# Building a minibinder against a DUF1311 protein, change by change

The target is a DUF1311 domain-containing protein from the bacterium *Dyella choica*, and the binder is a 78-residue minibinder. Everything said here about structure or binding comes out of a structure prediction model; none of it has been tested at the bench.

Target sequence: MFRKSSLVFSATLCIAAFTASAQESAQFSKCLDQAAGASGKMLECHKTEVGRWDPRLNAAYQTLLHRYKDKQRAQLQQEQRAWLKHHLSETHRLAAQPEDIGDAAFLQSESFELDDLITRTLALEKLVNQK

Starting binder: SKEEIKEIIAEIMELIAKVRKDPSEENIDELEEYVDEKGWKFIDEEEEDDDDDDDLIDILLYLAVFAYRFIRYAKFKQ

How does the starting design sit? The model can't say with any confidence, so there are no trustworthy starting contacts. By sequence, the binder has a very acidic stretch from Asp44 to Asp55, then a mostly greasy third helix ending in a few basic residues. Each round below alters the current lead, and a change is carried forward only if the prediction improves.

## Round 1: Lys for Phe66, Trp for Tyr73

The binder is altered by lysine in place of Phe66 and tryptophan in place of Tyr73, both on helix 3. Its predicted grip on the target is tightened, and this becomes the current lead. The model now commits to a pose. Trp73 lies against the target's Leu43 and Glu44, while Lys66 only grazes the target's Asp54. A broad aromatic suits a greasy patch like Leu43, so Trp73 may matter more, but the two changes came together and can't be separated.

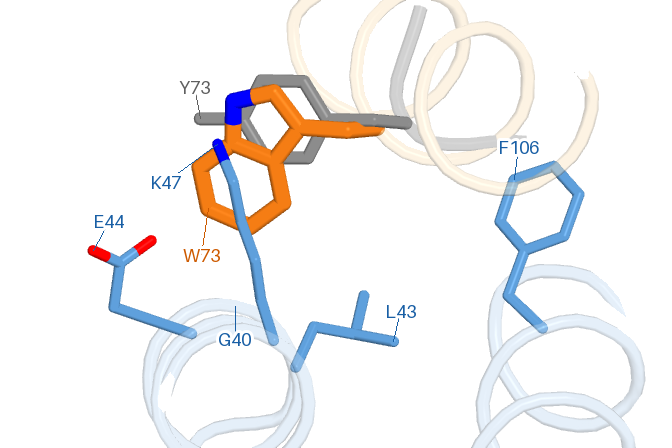
Tryptophan in place of Tyr73, old side chain gray and new one orange, with the target's Gly40, Leu43, Glu44, Lys47 and Phe106 in blue. Throughout, dashed lines are the polar contacts of just the one model drawn; some don't hold up in repeat predictions, and the text doesn't count them.

## Round 2: Asp for Glu47, Tyr for Arg69, Tyr for Arg72, Leu for Phe76

Note on aspartate in place of Glu47, tyrosine in place of both Arg69 and Arg72, and leucine in place of Phe76: together they weaken predicted affinity for the target. The lead stays, and the variant's pose is no longer reliable. In the lead, Arg69 pairs with the target's Asp54 and Glu113, Arg72 pairs with Glu110 and Glu113, and Phe76 fills a spot between Gly40, Leu43, Asp103 and Phe106. Glu47, in a loop, has no lasting contact. Losing two positive charges opposite acidic residues is a likely part of the problem, though the set can't be split.

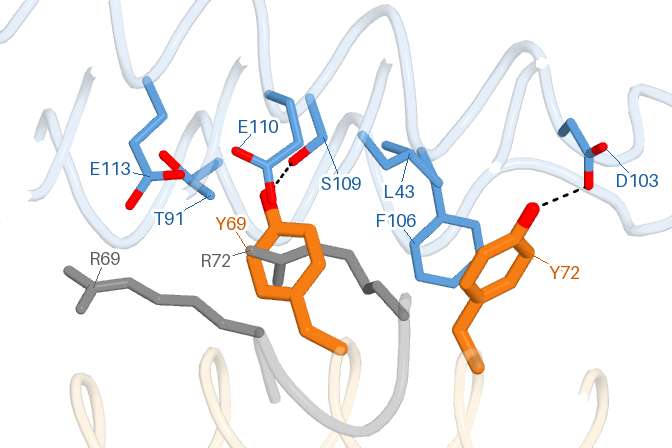
Tyrosine in place of Arg72 and Arg69, with the target's Leu43, Thr91, Asp103, Phe106, Ser109, Glu110 and Glu113.

## Round 3: Trp for Arg72

With tryptophan in place of Arg72, the binder is predicted to hold the target less firmly, so the lead stands. This one is a clean single test. Arg72 does two jobs on helix 3: it rests against the target's Ala95 and Phe106, and it forms salt bridges with Glu110 and Glu113. Tryptophan could still offer a greasy surface but has no charge to give the two glutamates, which probably explains why the confident pose disappears.

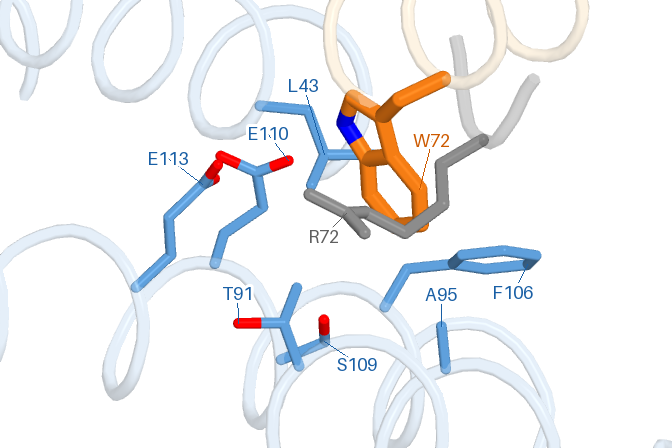
Tryptophan in place of Arg72, with the target's Leu43, Thr91, Ala95, Phe106, Ser109, Glu110 and Glu113.

## Round 4: His for Asp36, Gln for Ile43, Asn for Asp58, Ser for Lys75

Against the target, the variant with histidine in place of Asp36, glutamine in place of Ile43, asparagine in place of Asp58 and serine in place of Lys75 is predicted to perform far worse than the current lead, which is kept. In the lead, Asp58 on helix 3 forms a salt bridge with the target's Arg81, Ile43 on helix 2 lies along Lys85, Lys75 leans on Phe106, and Asp36 brushes His92. Asparagine is close to aspartate in size but uncharged, so the lost pairing with Arg81 may contribute. Which change does the most harm is unknown.

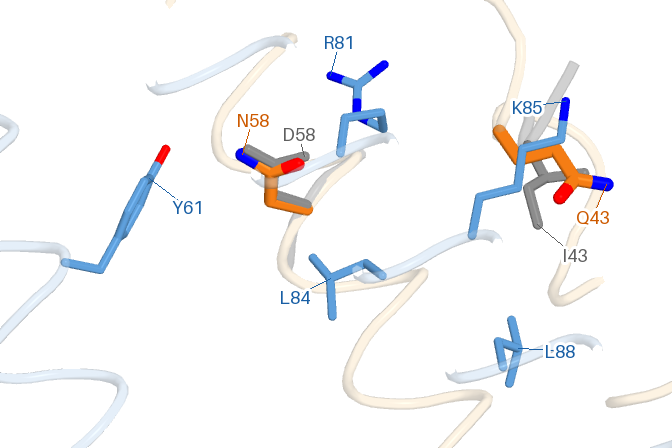
Asparagine in place of Asp58 and glutamine in place of Ile43, laid onto the earlier design's pose, with the target's Tyr61, Arg81, Leu84, Lys85 and Leu88.

## Round 5: Tyr for Trp73

Variant with tyrosine in place of Trp73, modelled against the target: no real change in affinity. The lead therefore keeps its tryptophan. Tyr73 still sits on the target's Leu43 but touches Lys47 where Trp73 touched Glu44, and Phe76 picks up a contact with Ser39. Either large aromatic seems able to cover this patch.

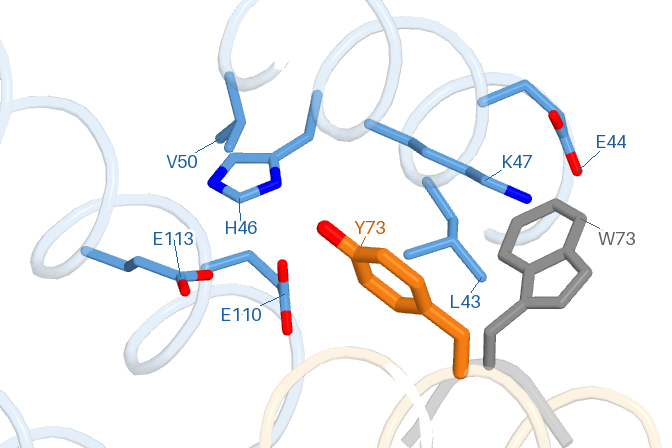
Tyrosine in place of Trp73, with the target's Leu43, Glu44, His46, Lys47, Val50, Glu110 and Glu113.

## Round 6: Leu for Asp54

The binder is altered by leucine in place of Asp54, at the start of helix 3. Its grip on the target is tightened, by the model's reckoning, and the leucine is carried forward. That may surprise you, because Asp54 had a salt bridge with the target's Arg81. Leu54 gives that up and keeps only the hydrogen bond from its backbone to Arg81. Elsewhere, Ile43 gains a backbone hydrogen bond to Lys85 and Tyr62 settles on Leu84. One possible reason is relief of repulsion, since Asp54 sat in a run of seven aspartates.

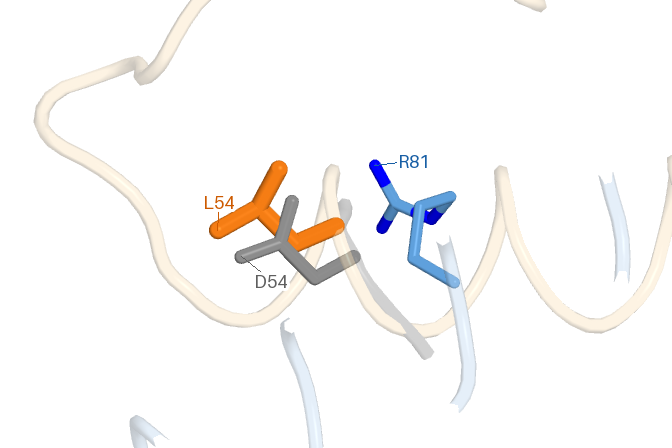
Leucine in place of Asp54, with the target's Arg81.

## Round 7: Arg for Asp58, Met for Leu61, Pro for Phe76, Asn for Lys77

Note on arginine in place of Asp58, methionine in place of Leu61, proline in place of Phe76 and asparagine in place of Lys77: the combination is predicted to weaken affinity badly. The lead is unchanged. Arginine at 58 would put positive against positive at the target's Arg81, and proline is a poor fit inside a helix; either could be to blame. Leu61 touches Arg81 and Leu88 only lightly, and Lys77 had a salt bridge with Glu44.

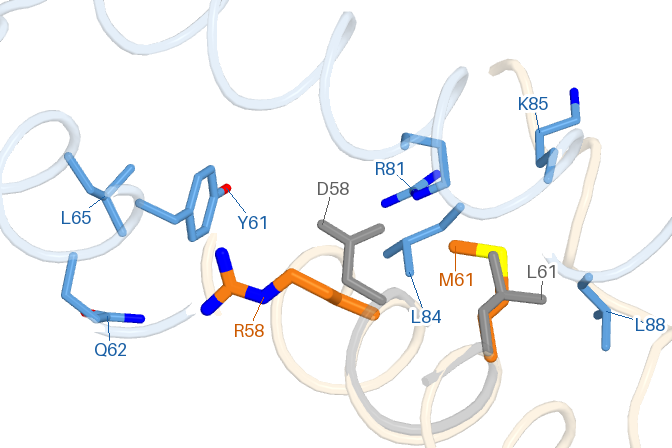
Arginine in place of Asp58 and methionine in place of Leu61, laid onto the earlier design's pose, with the target's Tyr61, Gln62, Leu65, Arg81, Leu84, Lys85 and Leu88.

## Round 8: Ser for Leu61, Gly for Ala67

With serine in place of Leu61 and glycine in place of Ala67, the binder is expected to hold the target far less firmly. The lead stays. Ala67 has no lasting target contact and Leu61 only a light one, so lost contacts don't account for the size of the drop. Glycine makes helices more flexible, which may matter here.

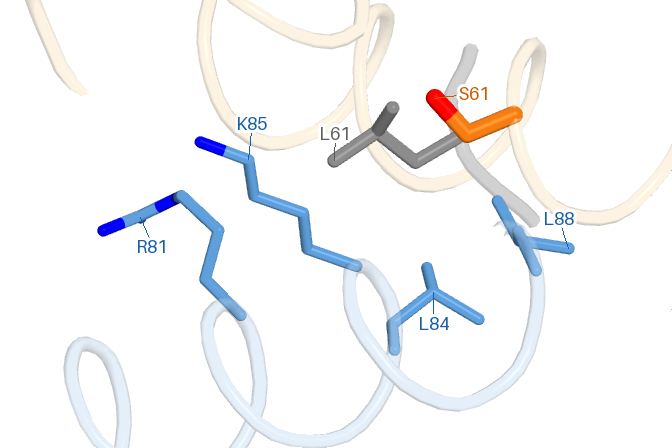
Serine in place of Leu61, with the target's Arg81, Leu84, Lys85 and Leu88.

## Round 9: Gly for Arg72

Against the target, the variant with glycine in place of Arg72 is predicted to perform far worse than the current lead, which is retained. It is another single change at this position. Glycine has no side chain, so both the contact with the target's Ala95 and Phe106 and the salt bridges to Glu110 and Glu113 have nothing to make them.

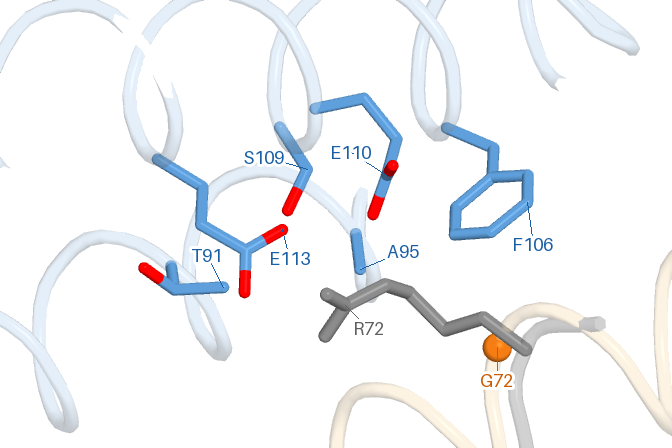
Glycine in place of Arg72, with the target's Thr91, Ala95, Phe106, Ser109, Glu110 and Glu113.

## Round 10: Leu for Asp58, Val for Leu61, Glu for Phe76, Arg for Lys77

Variant with leucine in place of Asp58, valine in place of Leu61, glutamate in place of Phe76 and arginine in place of Lys77, modelled against the target: a large loss in affinity. The lead holds. Arginine keeps the positive charge that Lys77 offers the target's Glu44, so the trouble more likely lies elsewhere. Glutamate at 76 would put a charge where Phe76 met Leu43 and Phe106, close to the acidic Asp103.

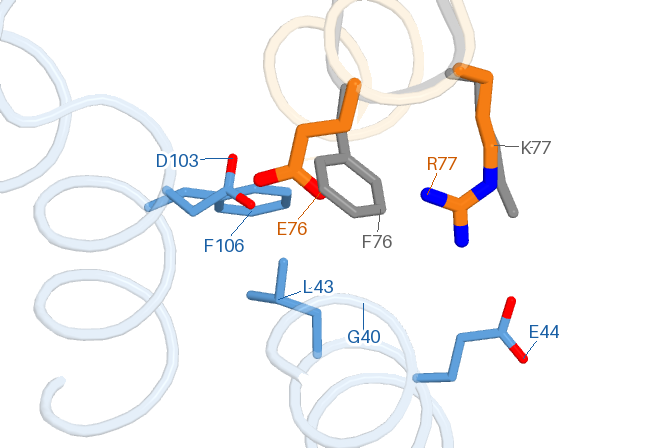
Glutamate in place of Phe76 and arginine in place of Lys77, laid onto the earlier design's pose, with the target's Gly40, Leu43, Glu44, Asp103 and Phe106.

## Round 11: Trp for Ile43

The binder is altered by tryptophan in place of Ile43 on helix 2. Its predicted grip on the target is loosened, and the isoleucine stays. This time the pose survives, so the contacts can be compared. Trp43 still covers the target's Lys85 but loses the backbone hydrogen bond to it. Tyr62 comes off Leu84, Val65 comes off His87, and Lys77 loses its salt bridge with Glu44. The bulkier side chain probably shifts the binder slightly.

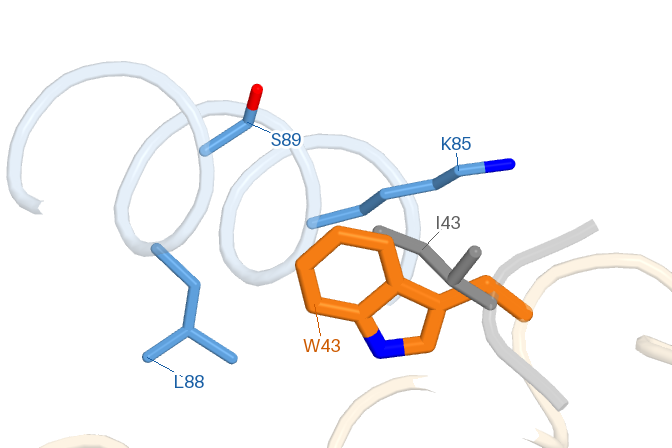
Tryptophan in place of Ile43, with the target's Lys85, Leu88 and Ser89.

## Round 12: Ser for Ile43, Gln for Leu61, His for Arg72, Glu for Trp73

Note on serine in place of Ile43, glutamine in place of Leu61, histidine in place of Arg72 and glutamate in place of Trp73: predicted affinity for the target is much weaker. The lead is kept. In it, Trp73 spans the target's Leu43, Glu44, Lys47 and Phe106. A glutamate there swaps a wide aromatic for a negative charge near Glu44, a plausible culprit among four.

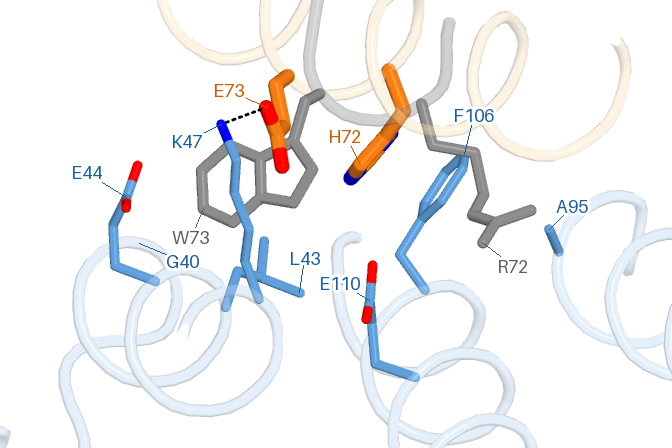
Histidine in place of Arg72 and glutamate in place of Trp73, with the target's Gly40, Leu43, Glu44, Lys47, Ala95, Phe106 and Glu110.

## Round 13: Gln for Leu54, Leu for Tyr68, Lys for Arg69, Leu for Arg72

With glutamine in place of Leu54, leucine in place of Tyr68, lysine in place of Arg69 and leucine in place of Arg72, the binder is predicted to hold the target less firmly. The lead remains. Tyr68 rests on the target's Leu88 and His92. Lysine at 69 preserves the charge, whereas leucine at 72 removes it opposite Glu110 and Glu113, in line with the single changes at 72.

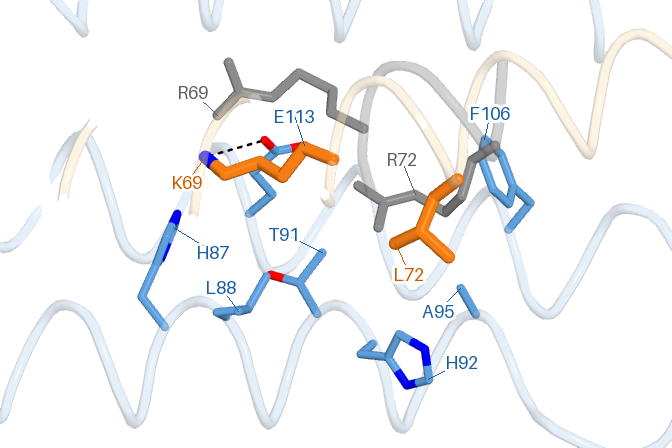
Leucine in place of Arg72 and lysine in place of Arg69, with the target's His87, Leu88, Thr91, His92, Ala95, Phe106 and Glu113.

## Round 14: Ala for Ile16

Against the target, the variant with alanine in place of Ile16 is expected to perform worse than the current lead, so Ile16 stays. It sits on helix 1 and has no lasting target contact before or after. The backbone hydrogen bond from Ile43 to Lys85 goes, and one from Glu45 to Arg81 appears. That doesn't explain the result; perhaps the smaller side chain loosens the binder's own packing.

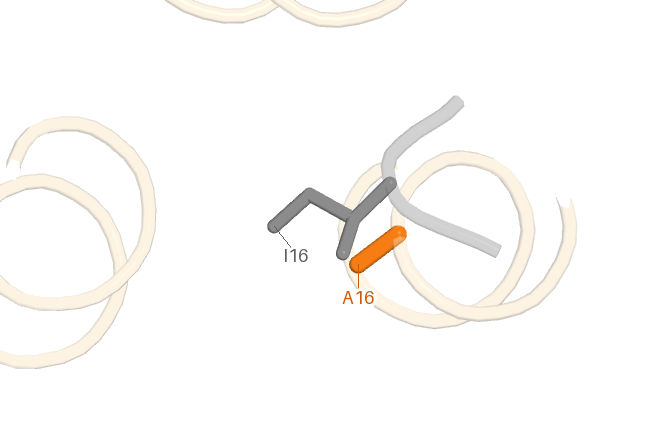
Alanine in place of Ile16, with no target residue close enough to be drawn.

## Round 15: Glu for Trp73, Lys for Phe76

Variant with glutamate in place of Trp73 and lysine in place of Phe76, modelled against the target: a large loss in affinity. The lead is unchanged. Both aromatics touch the target's Leu43 and Phe106, and charged side chains are poor substitutes against those greasy residues. The blame can't be divided between them.

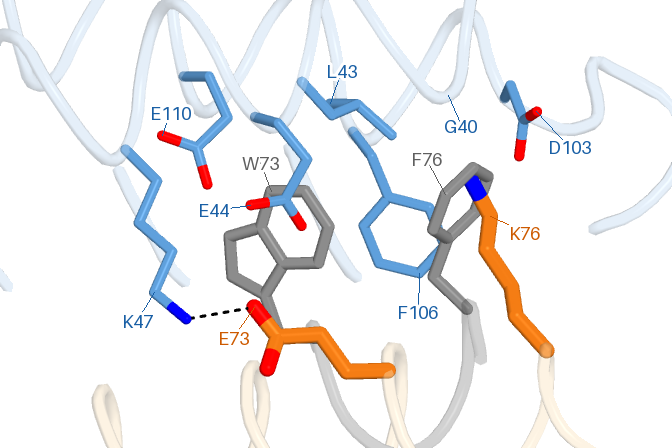
Glutamate in place of Trp73 and lysine in place of Phe76, with the target's Gly40, Leu43, Glu44, Lys47, Asp103, Phe106 and Glu110.

## Round 16: Leu for Ile57, Asn for Tyr62, His for Lys66, Ile for Lys77

The binder is altered by leucine in place of Ile57, asparagine in place of Tyr62, histidine in place of Lys66 and isoleucine in place of Lys77. Its predicted grip on the target is greatly loosened, and the lead stands. Tyr62 both hydrogen-bonds to the target's Asp54 and lies on Leu84; asparagine is smaller and not aromatic, so it probably covers Leu84 poorly. Ile57 touches Arg81, and Lys77 pairs with Glu44.

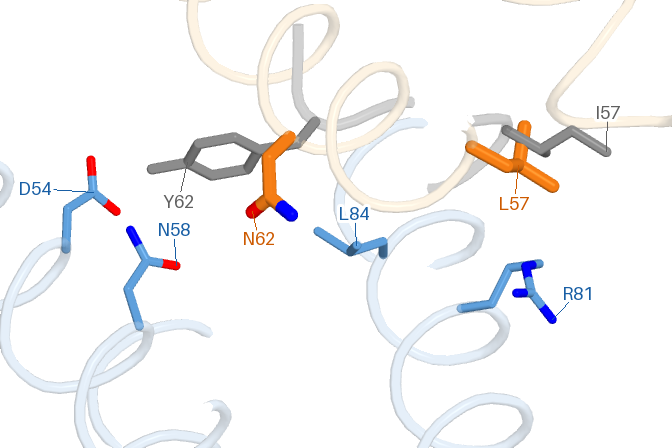
Asparagine in place of Tyr62 and leucine in place of Ile57, with the target's Asp54, Asn58, Arg81 and Leu84.

## Round 17: Thr for Trp40, Gly for Arg72

Note on threonine in place of Trp40 and glycine in place of Arg72: the pair weakens predicted affinity for the target, and the lead stays. Trp40 on helix 2 covers the target's Leu88, Ser89 and His92, and Arg72 has the role described earlier. Oddly, the drop is milder than for glycine at 72 alone. The contacts don't explain that, so treat the sizes of these losses with caution.

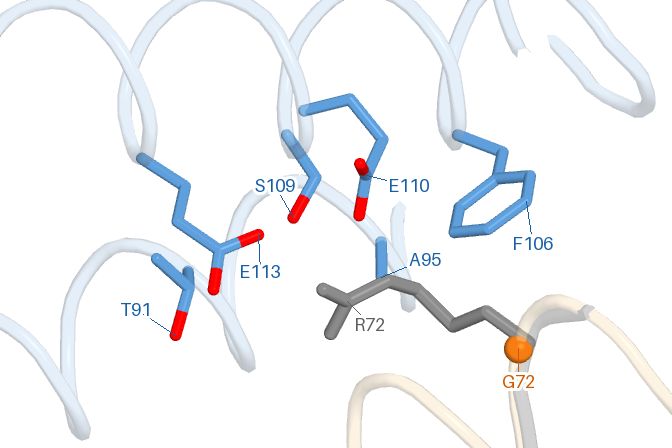
Glycine in place of Arg72, with the target's Thr91, Ala95, Phe106, Ser109, Glu110 and Glu113.

## Round 18: Asn for Asp44, Leu for Ala64, Leu for Val65, Glu for Lys77

With asparagine in place of Asp44, leucine in place of Ala64, leucine in place of Val65 and glutamate in place of Lys77, the binder is predicted to hold the target far more firmly, and all four are carried forward. Leu64 now rests squarely on the target's Leu88, and Leu65 adds Trp83 to His87 and Leu88. Glu77 trades a salt bridge with Glu44 for one with Lys47, despite sitting near Glu44's like charge. Asn44 gives up a salt bridge with Lys85. The extra greasy surface is a reasonable explanation, but no change was tested alone.

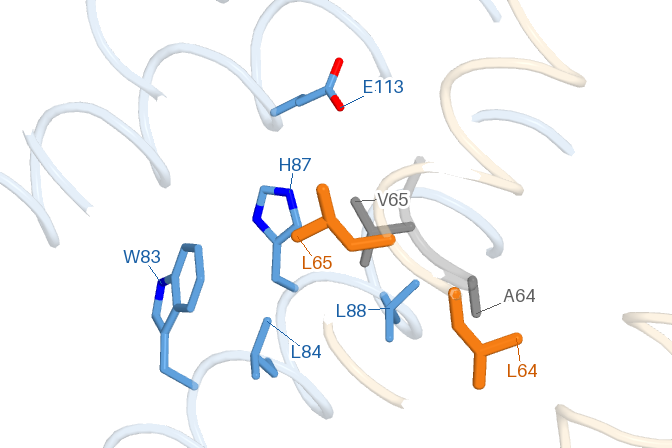
Leucine in place of Val65 and Ala64, with the target's Trp83, Leu84, His87, Leu88 and Glu113.

## The best design and what this target wants

The last lead is the overall best, predicted to be far better than the start, with a confident interface.

Final binder: SKEEIKEIIAEIMELIAKVRKDPSEENIDELEEYVDEKGWKFINEEEEDDDDDLDLIDILLYLLLKAYRFIRWAKFEQ

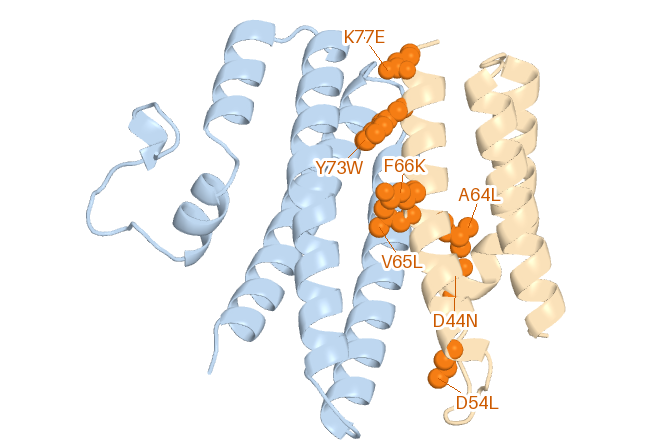
The whole final complex, target pale blue and binder pale orange, with side chains that differ from the start as orange spheres.

The predictions favor a third helix that does most of the work. At its far end, position 72 wants arginine, facing the target's Glu110 and Glu113: tryptophan and glycine both fail there on their own, and tyrosine, histidine and leucine fail in company. Arg69 makes similar pairings with Asp54 and Glu113, but it was only changed alongside others. Position 73 wants a large aromatic over Leu43 and its neighbors, with tryptophan and tyrosine about equal; glutamate appears only in losing sets. Phe76 is worth keeping, since leucine, proline, glutamate and lysine all turn up in losing sets.

Midway along, leucines at 64 and 65 suit the greasy ground around Trp83 and Leu88, and Leu61 is best left alone. Asp58 faces Arg81, and every set that replaces it loses. At position 54, though, leucine is predicted to beat aspartate, so an extra salt bridge isn't always worth having.

On helix 2, a medium-sized greasy residue at 43 is favored over tryptophan. Position 77 is less settled: glutamate, which can pair with Lys47, belongs to the best set, but its own share is unknown. Above all, the predictions advise against stripping positive charge from 72, and they give reason to be wary of putting charge on the aromatic patch at 73 and 76.